# Engineering an antibody Fv against a RelE/ParE family toxin

The target is a type II toxin-antitoxin system RelE/ParE family toxin from Methanomicrobia.

Target sequence: MYNVLINKDAQKYVDSLTEKSKRQVKKKLEMLKDNPHPGRADKKKLQLPNYDLFWMHVSRSYTIFYRIYEEEKTVKVLDIMTIEEAHKKYGML

Starting Fv, numbered sequentially along each chain: VH: QVQLVQSGAEVQKPGASVKVSCKASGYTYGIIGFNWVRQATGQGLEWMGWMDFLDDTAGYAQKFQGRVTLTRNTSISTAYMELTSLRSEDTAVYYCATVVIHKMKGYWPFDYWGQGTLVTVSS VL: DIQLTQSPSSLSASVGDSVTITCRASQGKIKYFAWYQQRPGKVPEVLIYAASKLQSGVPSRFSGSGSGTDFTLTISSLQPEDVATYYCQKYYGSPLTFGQGTRLEIK

A model of the two together, with the target as the first chain:
Amino acid sequence: MYNVLINKDAQKYVDSLTEKSKRQVKKKLEMLKDNPHPGRADKKKLQLPNYDLFWMHVSRSYTIFYRIYEEEKTVKVLDIMTIEEAHKKYGML
Amino acid sequence: QVQLVQSGAEVQKPGASVKVSCKASGYTYGIIGFNWVRQATGQGLEWMGWMDFLDDTAGYAQKFQGRVTLTRNTSISTAYMELTSLRSEDTAVYYCATVVIHKMKGYWPFDYWGQGTLVTVSS
Amino acid sequence: DIQLTQSPSSLSASVGDSVTITCRASQGKIKYFAWYQQRPGKVPEVLIYAASKLQSGVPSRFSGSGSGTDFTLTISSLQPEDVATYYCQKYYGSPLTFGQGTRLEIK
């Protein structure tokens, strides 16, 4: 089981969402505790210079970006944004 | 199109410090971080370190540990490289270079380079 | 830290020649490997990424190959504009090391 940490900016973003959206995001974040690694189509990996960046969608609304620290059994949520913004910023998804 | 604009040339004395800035603009996709590379006249490229914009962490080449500090300000898309305890052999052009996520292709090498900042260290 | 050693350090060849530059990593299995060209007075430019993939706009006379710790850049049918210093780089996993460079001159 993994510890899930969220950076301050991502937490602030979640806090700004409607209660419905918060529940949807929090439900997806809880899934990271069990298995943060990509399965068939639910989580994706992008290799960066110093680590692998992972991402997953929340419904058809949001994208969660995270990093896995396997030795520490820890997931750090780095950013959360709308799917439209994720496409604009990263060209993926 | 992506542009990396660096701060102007510096002249410093041995023992001083220098801080070079690198500002990114004109990009469609997110910049994930900046690399710093230096090149003395007639010499090769020397990787100094990486400043990650997502995880707010830096990694340094062993040669520069303790003398280089890399920082960032994401609100203005700017990275900074500070080199302390300057010596004459630190005279070089200092480049910032970025890695940009581009469509479904994943990770690229250093696609965009700043124009370079000449740092001259002389008595 | 992983070190990259290029061979040769310099070479001189004629227009039309085929030349090969090698780069060896001190350890590991390097997946993300690049070659750069730096013409005199210019910033470096990517030629090859992912060991063998040609960057957009780069002439097809440039090619890369290799895996693991041994990589090569081949320039077939050398042209006058190929006068430059060539650098290899591993660009995944810190440190993002460059080779020491290979200076290419035309006779």

Every structure and binding outcome described here is computed rather than measured.

## The heavy-chain loops around target Tyr51 and Tyr90

The first mutant is heavy Tyr29→Leu + Asp52→Pro + Tyr107→Val, and the prediction is that binding stays flat. Heavy Leu29 rests against target Lys88 instead of spanning Lys89, Tyr90 and Gly91. Heavy Pro52 cannot hydrogen-bond to target Tyr51 as the aspartate does, and heavy Val107 keeps target Gln47 but loses Leu48 and Pro49. The contacts do not explain why these losses are tolerated. The starting design remains the parent, the design on which changes are made.

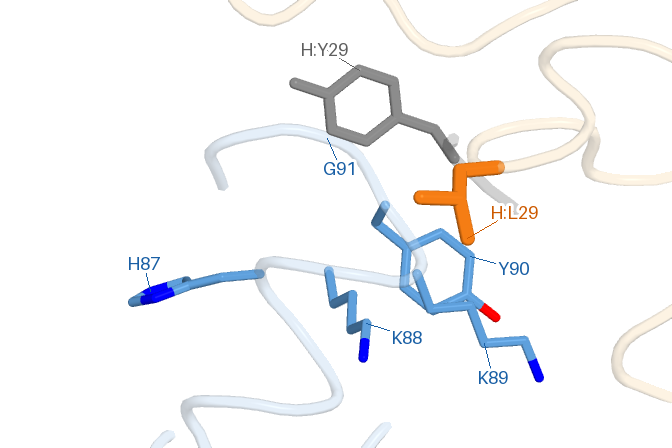
Heavy Tyr29→Leu beside target His87 through Gly91, with the old side chain gray, the new one orange and target residues blue. Each close-up shows one of several predicted models, with close polar atoms joined by dashes; the text goes by what most predictions agree on, which may be fewer bonds.

Introduced into this parent, heavy Asp52→Ser + His102→Arg improves predicted binding. Heavy Ser52 keeps both the hydrogen bond and the packing with target Tyr51, while heavy Arg102 gives up a faint touch on target Tyr90. Elsewhere, heavy Trp50 meets target Tyr51 and heavy Tyr27 bonds to the backbone of target Lys88, although heavy Asp55 loses its links to target Tyr69 and Lys76. Serine may supply the hydrogen bond without the cost of burying a charge, but neither change is tested alone. This mutant becomes the parent.

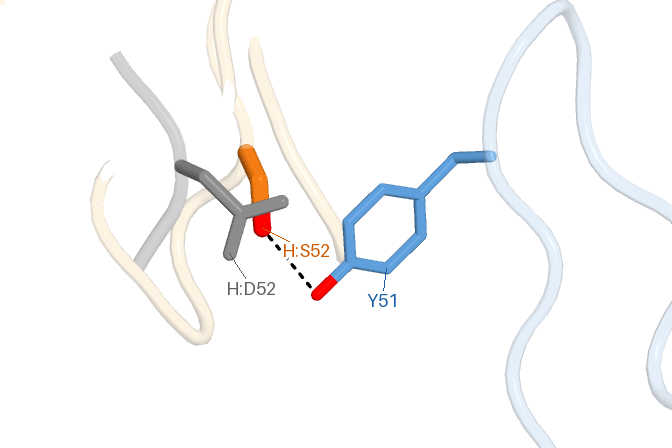
Heavy Asp52→Ser beside target Tyr51.

Per the model, heavy Ile101→Val + heavy Trp108→Tyr + light Tyr92→His moves binding neither up nor down. Heavy Val101 still meets target Leu46 and Tyr90. Heavy Tyr108 keeps target Leu48 but loses the tryptophan's hydrogen bond to the Gln47 backbone. Light His92 leaves target Leu48 and only grazes Pro49 and Asn50. The parent is kept.

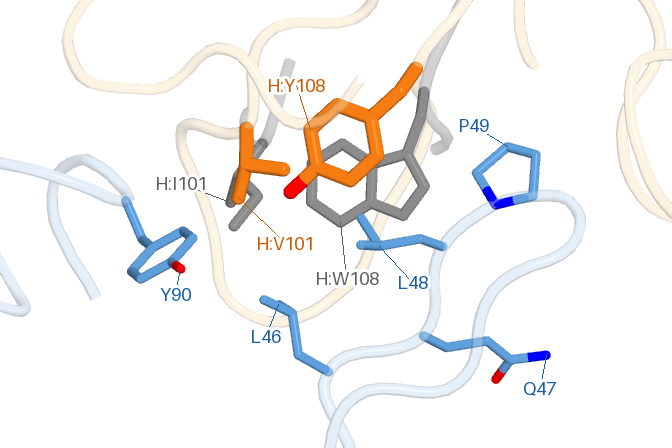
Heavy Ile101→Val + Trp108→Tyr with target Leu46 through Pro49 and Tyr90.

With heavy Thr57→Asp + heavy Ile101→Val + light Tyr92→His, the Fv ends up with better predicted binding. Heavy Asp57 stays against target Tyr51 and turns a hydrogen bond with Arg67 into a salt bridge. Heavy Val101 keeps target Tyr90 but loses Leu46, and light His92 trades target Leu48 for a brush with Pro49. Since those two changes also occur in the preceding neutral mutant, the charge pair is a plausible, though unisolated, source of the gain. All three are carried forward.

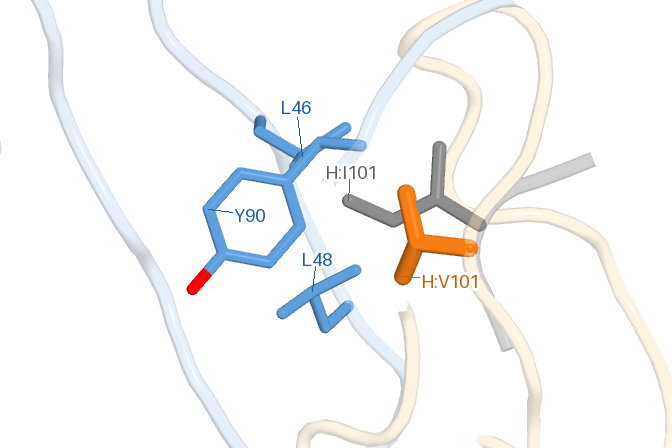
Heavy Ile101→Val with target Leu46, Leu48 and Tyr90.

Predicted binding with heavy Asp55→Thr + light Tyr91→Lys worsens sharply. In the parent, heavy Asp55 hydrogen-bonds to target Tyr51, pairs with Arg67 and lies against Leu78, whereas light Tyr91 only skims target Pro49. The mutant cannot be placed reliably on the target, so its contacts are unknown. Losing the aspartate is the likelier cause, though the lysine may contribute.

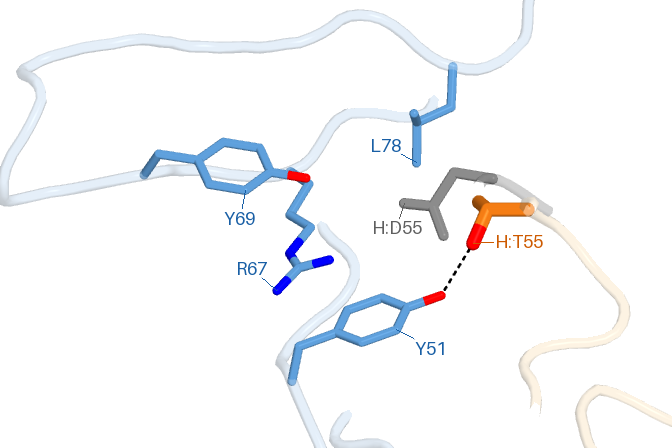
Heavy Asp55→Thr with target Tyr51, Arg67, Tyr69 and Leu78.

For heavy Ser52→Thr + Lys105→Ala, the computed verdict is that binding is far down. Heavy Thr52 still touches target Tyr51 but no longer hydrogen-bonds to it, and heavy Ala105 loses a marginal contact with target Leu46. Threonine's extra methyl may fit poorly here. The missing bond alone is a doubtful explanation, since the neutral mutant containing heavy Pro52 lacks it too.

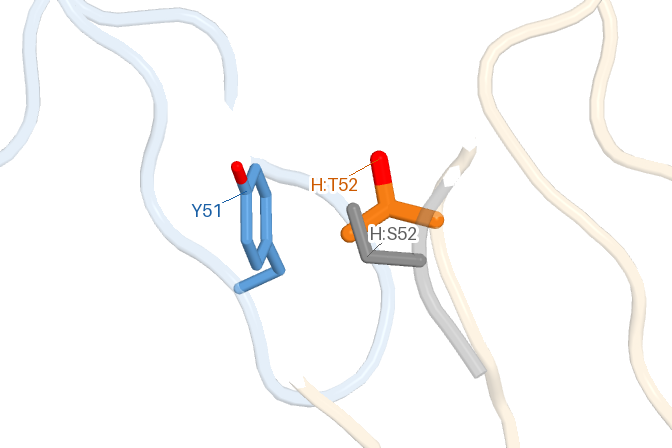
Heavy Ser52→Thr beside target Tyr51.

## The target's C-terminal segment and Pro49 loop

Introduced alone, heavy Lys103→Ile impairs predicted binding. The lysine only brushes target Tyr90 and Gly91, while isoleucine settles against Leu46, Tyr90 and Met92. These added contacts do not explain the decline, and show that more hydrophobic packing need not make a better design.

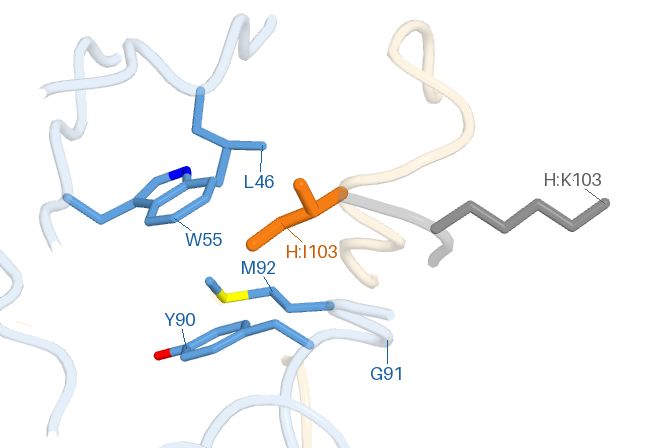
Heavy Lys103→Ile with target Leu46, Trp55, Tyr90, Gly91 and Met92.

Per the model, binding after heavy Tyr29→Leu + Gly30→Asp moves below the parent's. Packing of heavy residue 29 against target Lys88 and Lys89 fades to a slight touch on Lys89. The backbone hydrogen bond from heavy residue 30 to target Lys89 disappears, as does the bond from heavy Tyr27 to target Lys88. Glycine may permit a loop shape that residues with side chains disfavor.

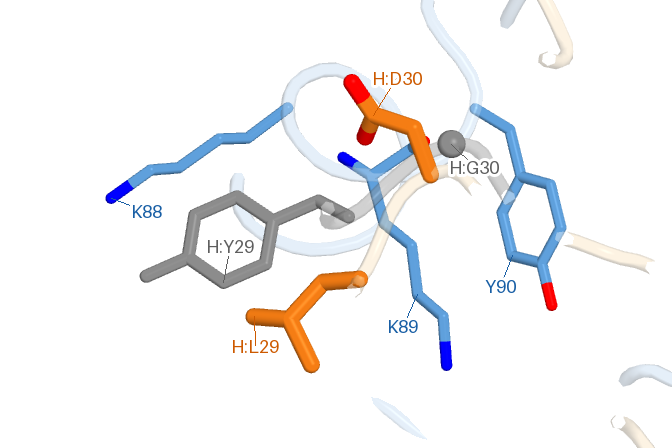
Heavy Tyr29→Leu + Gly30→Asp with target Lys88, Lys89 and Tyr90.

As for heavy Tyr27→Asn + heavy Tyr29→His + light Tyr32→Arg, the Fv is expected to bind worse. The shorter heavy Asn27 loses the bond to the target Lys88 backbone, and heavy His29 retains only target Lys89. Light Arg32, replacing an unengaged tyrosine, hydrogen-bonds to target Gln47 and the Leu48 backbone but approaches the positive Lys45. Repulsion, the lost heavy-chain contacts or both may outweigh the new bonds.

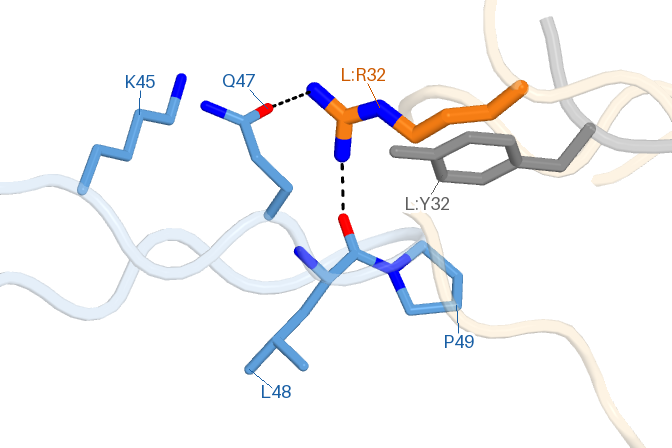
Light Tyr32→Arg with target Lys45, Gln47, Leu48 and Pro49.

Modelled binding with light Tyr91→Met holds. Either side chain only grazes target Pro49, which suggests that the ring contributes little. Elsewhere some packing is gained and the heavy Tyr27 hydrogen bond is lost. The change is not kept.

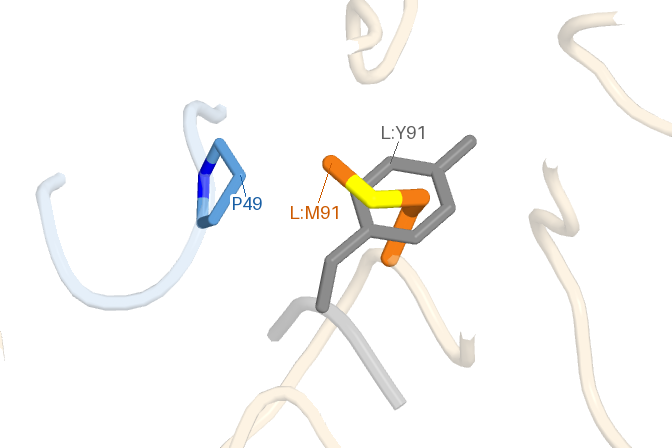
Light Tyr91→Met beside target Pro49.

## The target's strands and their borders

The prediction for heavy Leu54→Ile + Asp57→Thr + Val101→Ile is that binding goes down. Heavy Ile54 keeps target Leu53 but exchanges Tyr51 for Tyr90, and heavy Ile101 shifts from target Tyr90 to Leu46. Heavy Thr57 loses both target Tyr51 and the Arg67 salt bridge. This fits a useful role for heavy Asp57, although the accompanying changes prevent a firm assignment.

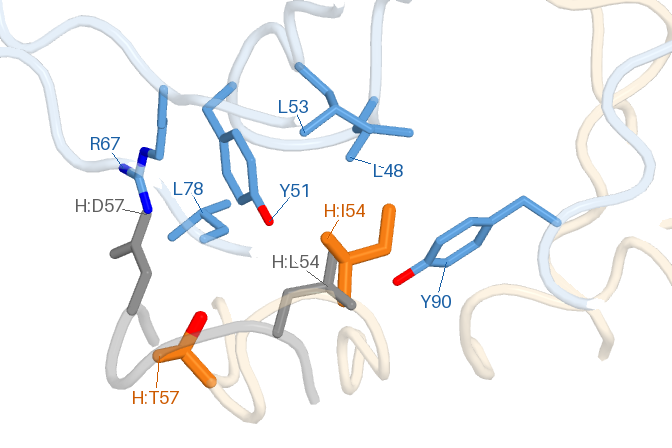
Heavy Leu54→Ile + Asp57→Thr with target Leu48, Tyr51, Leu53, Arg67, Leu78 and Tyr90.

Placed in the parent, heavy Asp55→Leu severely impairs predicted binding. No trustworthy bound arrangement emerges. Leucine resembles aspartate in shape but can neither pair with target Arg67 nor hydrogen-bond to Tyr51. This single change isolates the position and suggests that its polar interactions anchor the complex.

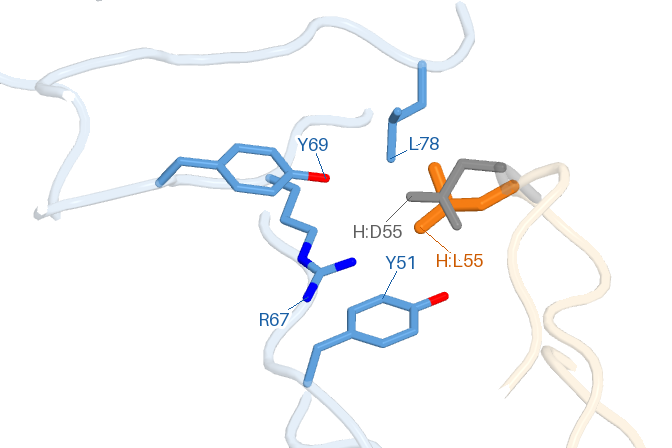
Heavy Asp55→Leu with target Tyr51, Arg67, Tyr69 and Leu78.

In the model, heavy Gly30→Ser + heavy Asp55→Asn + light Tyr91→Gln moves binding downward. Heavy Ser30 loses the backbone bond to target Lys89. The uncharged heavy Asn55 keeps target Leu78 but releases Tyr51 and Arg67, while light Gln91 remains at the fringe of target Pro49. Either heavy-chain change could account for the decline, which occurs despite a new bond from heavy Asp57 to target Tyr69.

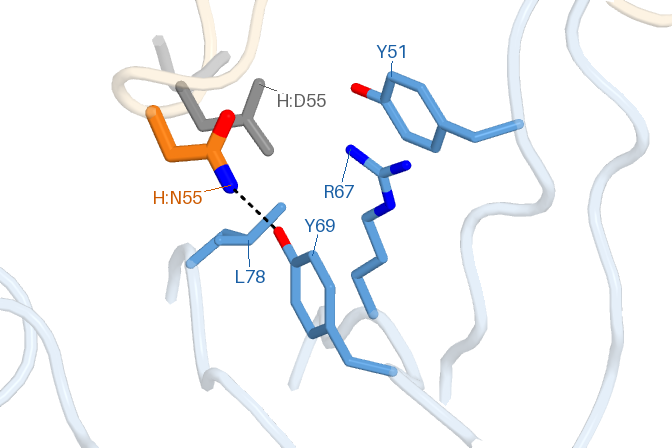
Heavy Asp55→Asn with target Tyr51, Arg67, Tyr69 and Leu78.

As for light Gly93→Arg, the Fv is predicted to bind about as well as before. The residue's backbone hydrogen bond moves from target Asn50 to Pro49, and light Tyr32 and Ser94 gain bonds to target Gln47 and Asn50, respectively. The arginine's closeness to target Lys45 may cancel these gains. The parent stands.

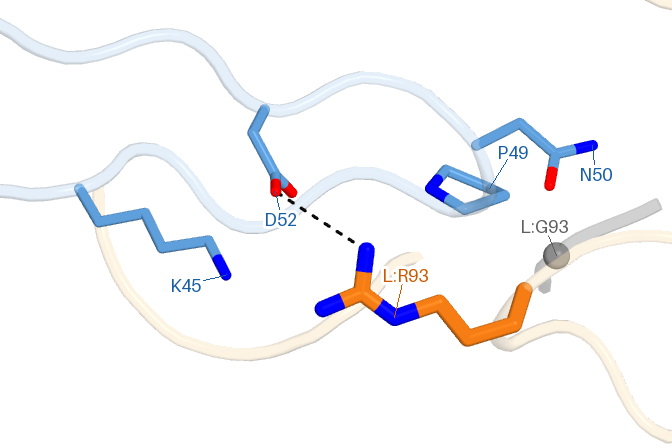
Light Gly93→Arg with target Lys45, Pro49, Asn50 and Asp52.

Computed binding with heavy Ile32→Thr + light Tyr32→Gly worsens. Heavy Thr32 keeps target Leu48 but loses Tyr90, and light residue 32 has no stable contact in either form. Heavy Ser52 and Asp55 also stop packing against target Tyr51, and the aspartate's hydrogen bond to it breaks. The larger, nonpolar isoleucine may help seat the neighboring loop, though the light-chain change could act indirectly.

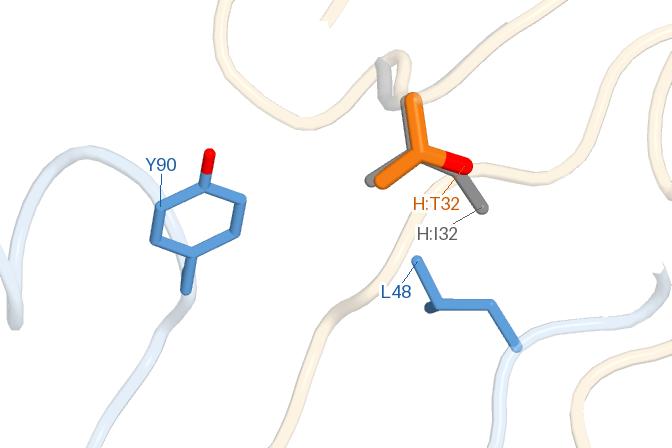
Heavy Ile32→Thr with target Leu48 and Tyr90.

For heavy Leu54→Tyr, the prediction is a steep fall in binding. Leucine lies against target Tyr51 and Leu53, whereas tyrosine reaches to Leu78, Asp79 and Lys89 and hydrogen-bonds to Lys89 and Tyr90. Meanwhile heavy Asp55 loses its hold on target Tyr51. The bulky ring appears to win its contacts at the expense of a more valuable one.

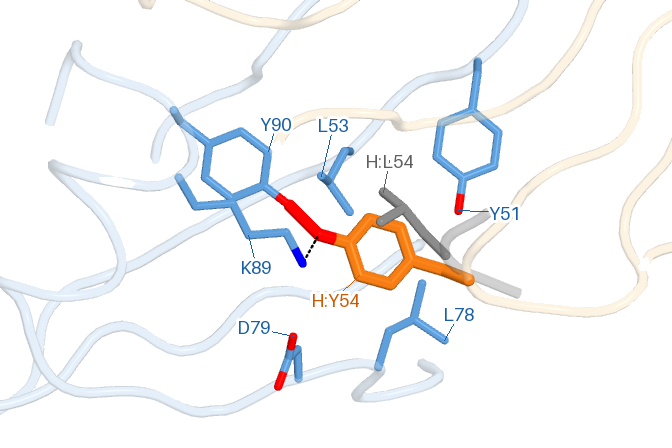
Heavy Leu54→Tyr with target Tyr51, Leu53, Leu78, Asp79, Lys89 and Tyr90.

Introduced by itself, heavy Gly33→Ile improves predicted binding. Glycine makes no lasting contact, but isoleucine rests against target Tyr51. Heavy Ile32 joins it there as heavy Leu54 withdraws, and heavy Trp108 gains target Leu46 and Leu48. The new side chain probably fills space beside the ring while sparing the bonds of heavy Asp55. This mutant becomes the parent.

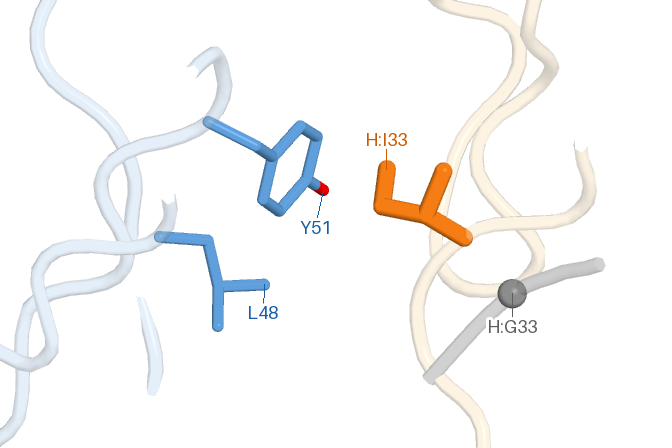
Heavy Gly33→Ile with target Leu48 and Tyr51.

Per the model, binding after heavy Asp55→Glu drops far below the parent's. Glutamate keeps the salt bridge to target Arg67, the hydrogen bond to Tyr51 and the contact with Leu78, and adds a bond to Tyr69. However, it no longer packs against target Tyr51, heavy Ile32 loses target Leu48 and Tyr51, and heavy Tyr27 loses target Lys88. The extra methylene may push the loops out of register, so charge alone seems insufficient.

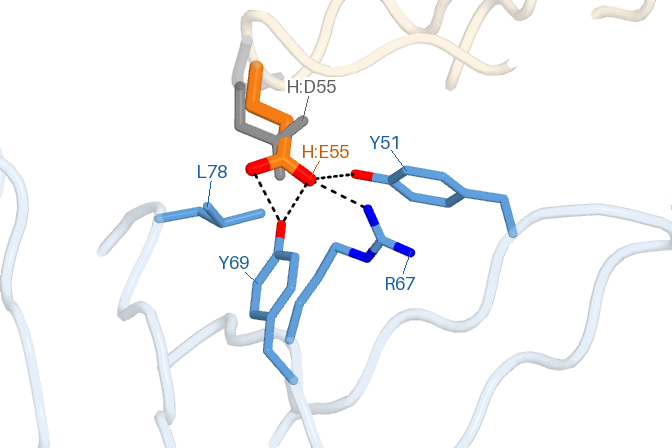
Heavy Asp55→Glu with target Tyr51, Arg67, Tyr69 and Leu78.

## The interface as a whole

The best design carries heavy Gly33→Ile + Asp52→Ser + Thr57→Asp + Ile101→Val + His102→Arg, together with light Tyr92→His. It is predicted to bind far better than the starting Fv, with moderate confidence in the modelled interface.

Its sequence: VH: QVQLVQSGAEVQKPGASVKVSCKASGYTYGIIIFNWVRQATGQGLEWMGWMSFLDDDAGYAQKFQGRVTLTRNTSISTAYMELTSLRSEDTAVYYCATVVVRKMKGYWPFDYWGQGTLVTVSS VL: DIQLTQSPSSLSASVGDSVTITCRASQGKIKYFAWYQQRPGKVPEVLIYAASKLQSGVPSRFSGSGSGTDFTLTISSLQPEDVATYYCQKYHGSPLTFGQGTRLEIK

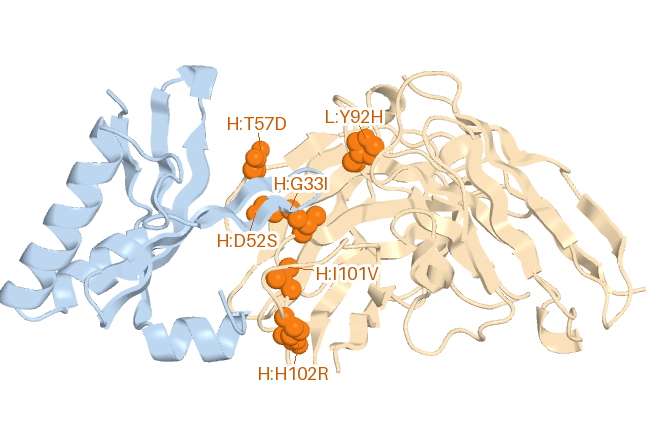
The final complex, with the target pale blue, the Fv pale orange and side chains that differ from the start as orange spheres.

The predictions favor a binder that surrounds target Tyr51 and presents negative charge to target Arg67. Heavy position 55 calls specifically for aspartate, probably aided by another at heavy 57. Around the tyrosine ring, the favored arrangement is a small hydrogen-bonding serine at heavy 52 and nonpolar packing from heavy Ile32, Ile33 and Trp50, with heavy Leu54 against target Leu53.

At the edges, the predictions support keeping heavy Tyr27 and Gly30 near target Lys88 and Lys89. Heavy Val101, Met104 and Trp108 cover hydrophobic surface that includes target Leu46, Leu48 and Trp55, while the light chain near target Pro49 tolerates some variation. The changes to avoid are any that alter the length or charge of heavy Asp55, an aromatic ring at heavy 54, isoleucine at heavy 103 and, less certainly, threonine at heavy 52 or positive charge near target Lys45. New contacts elsewhere do not appear to repay a loosened grip on target Tyr51.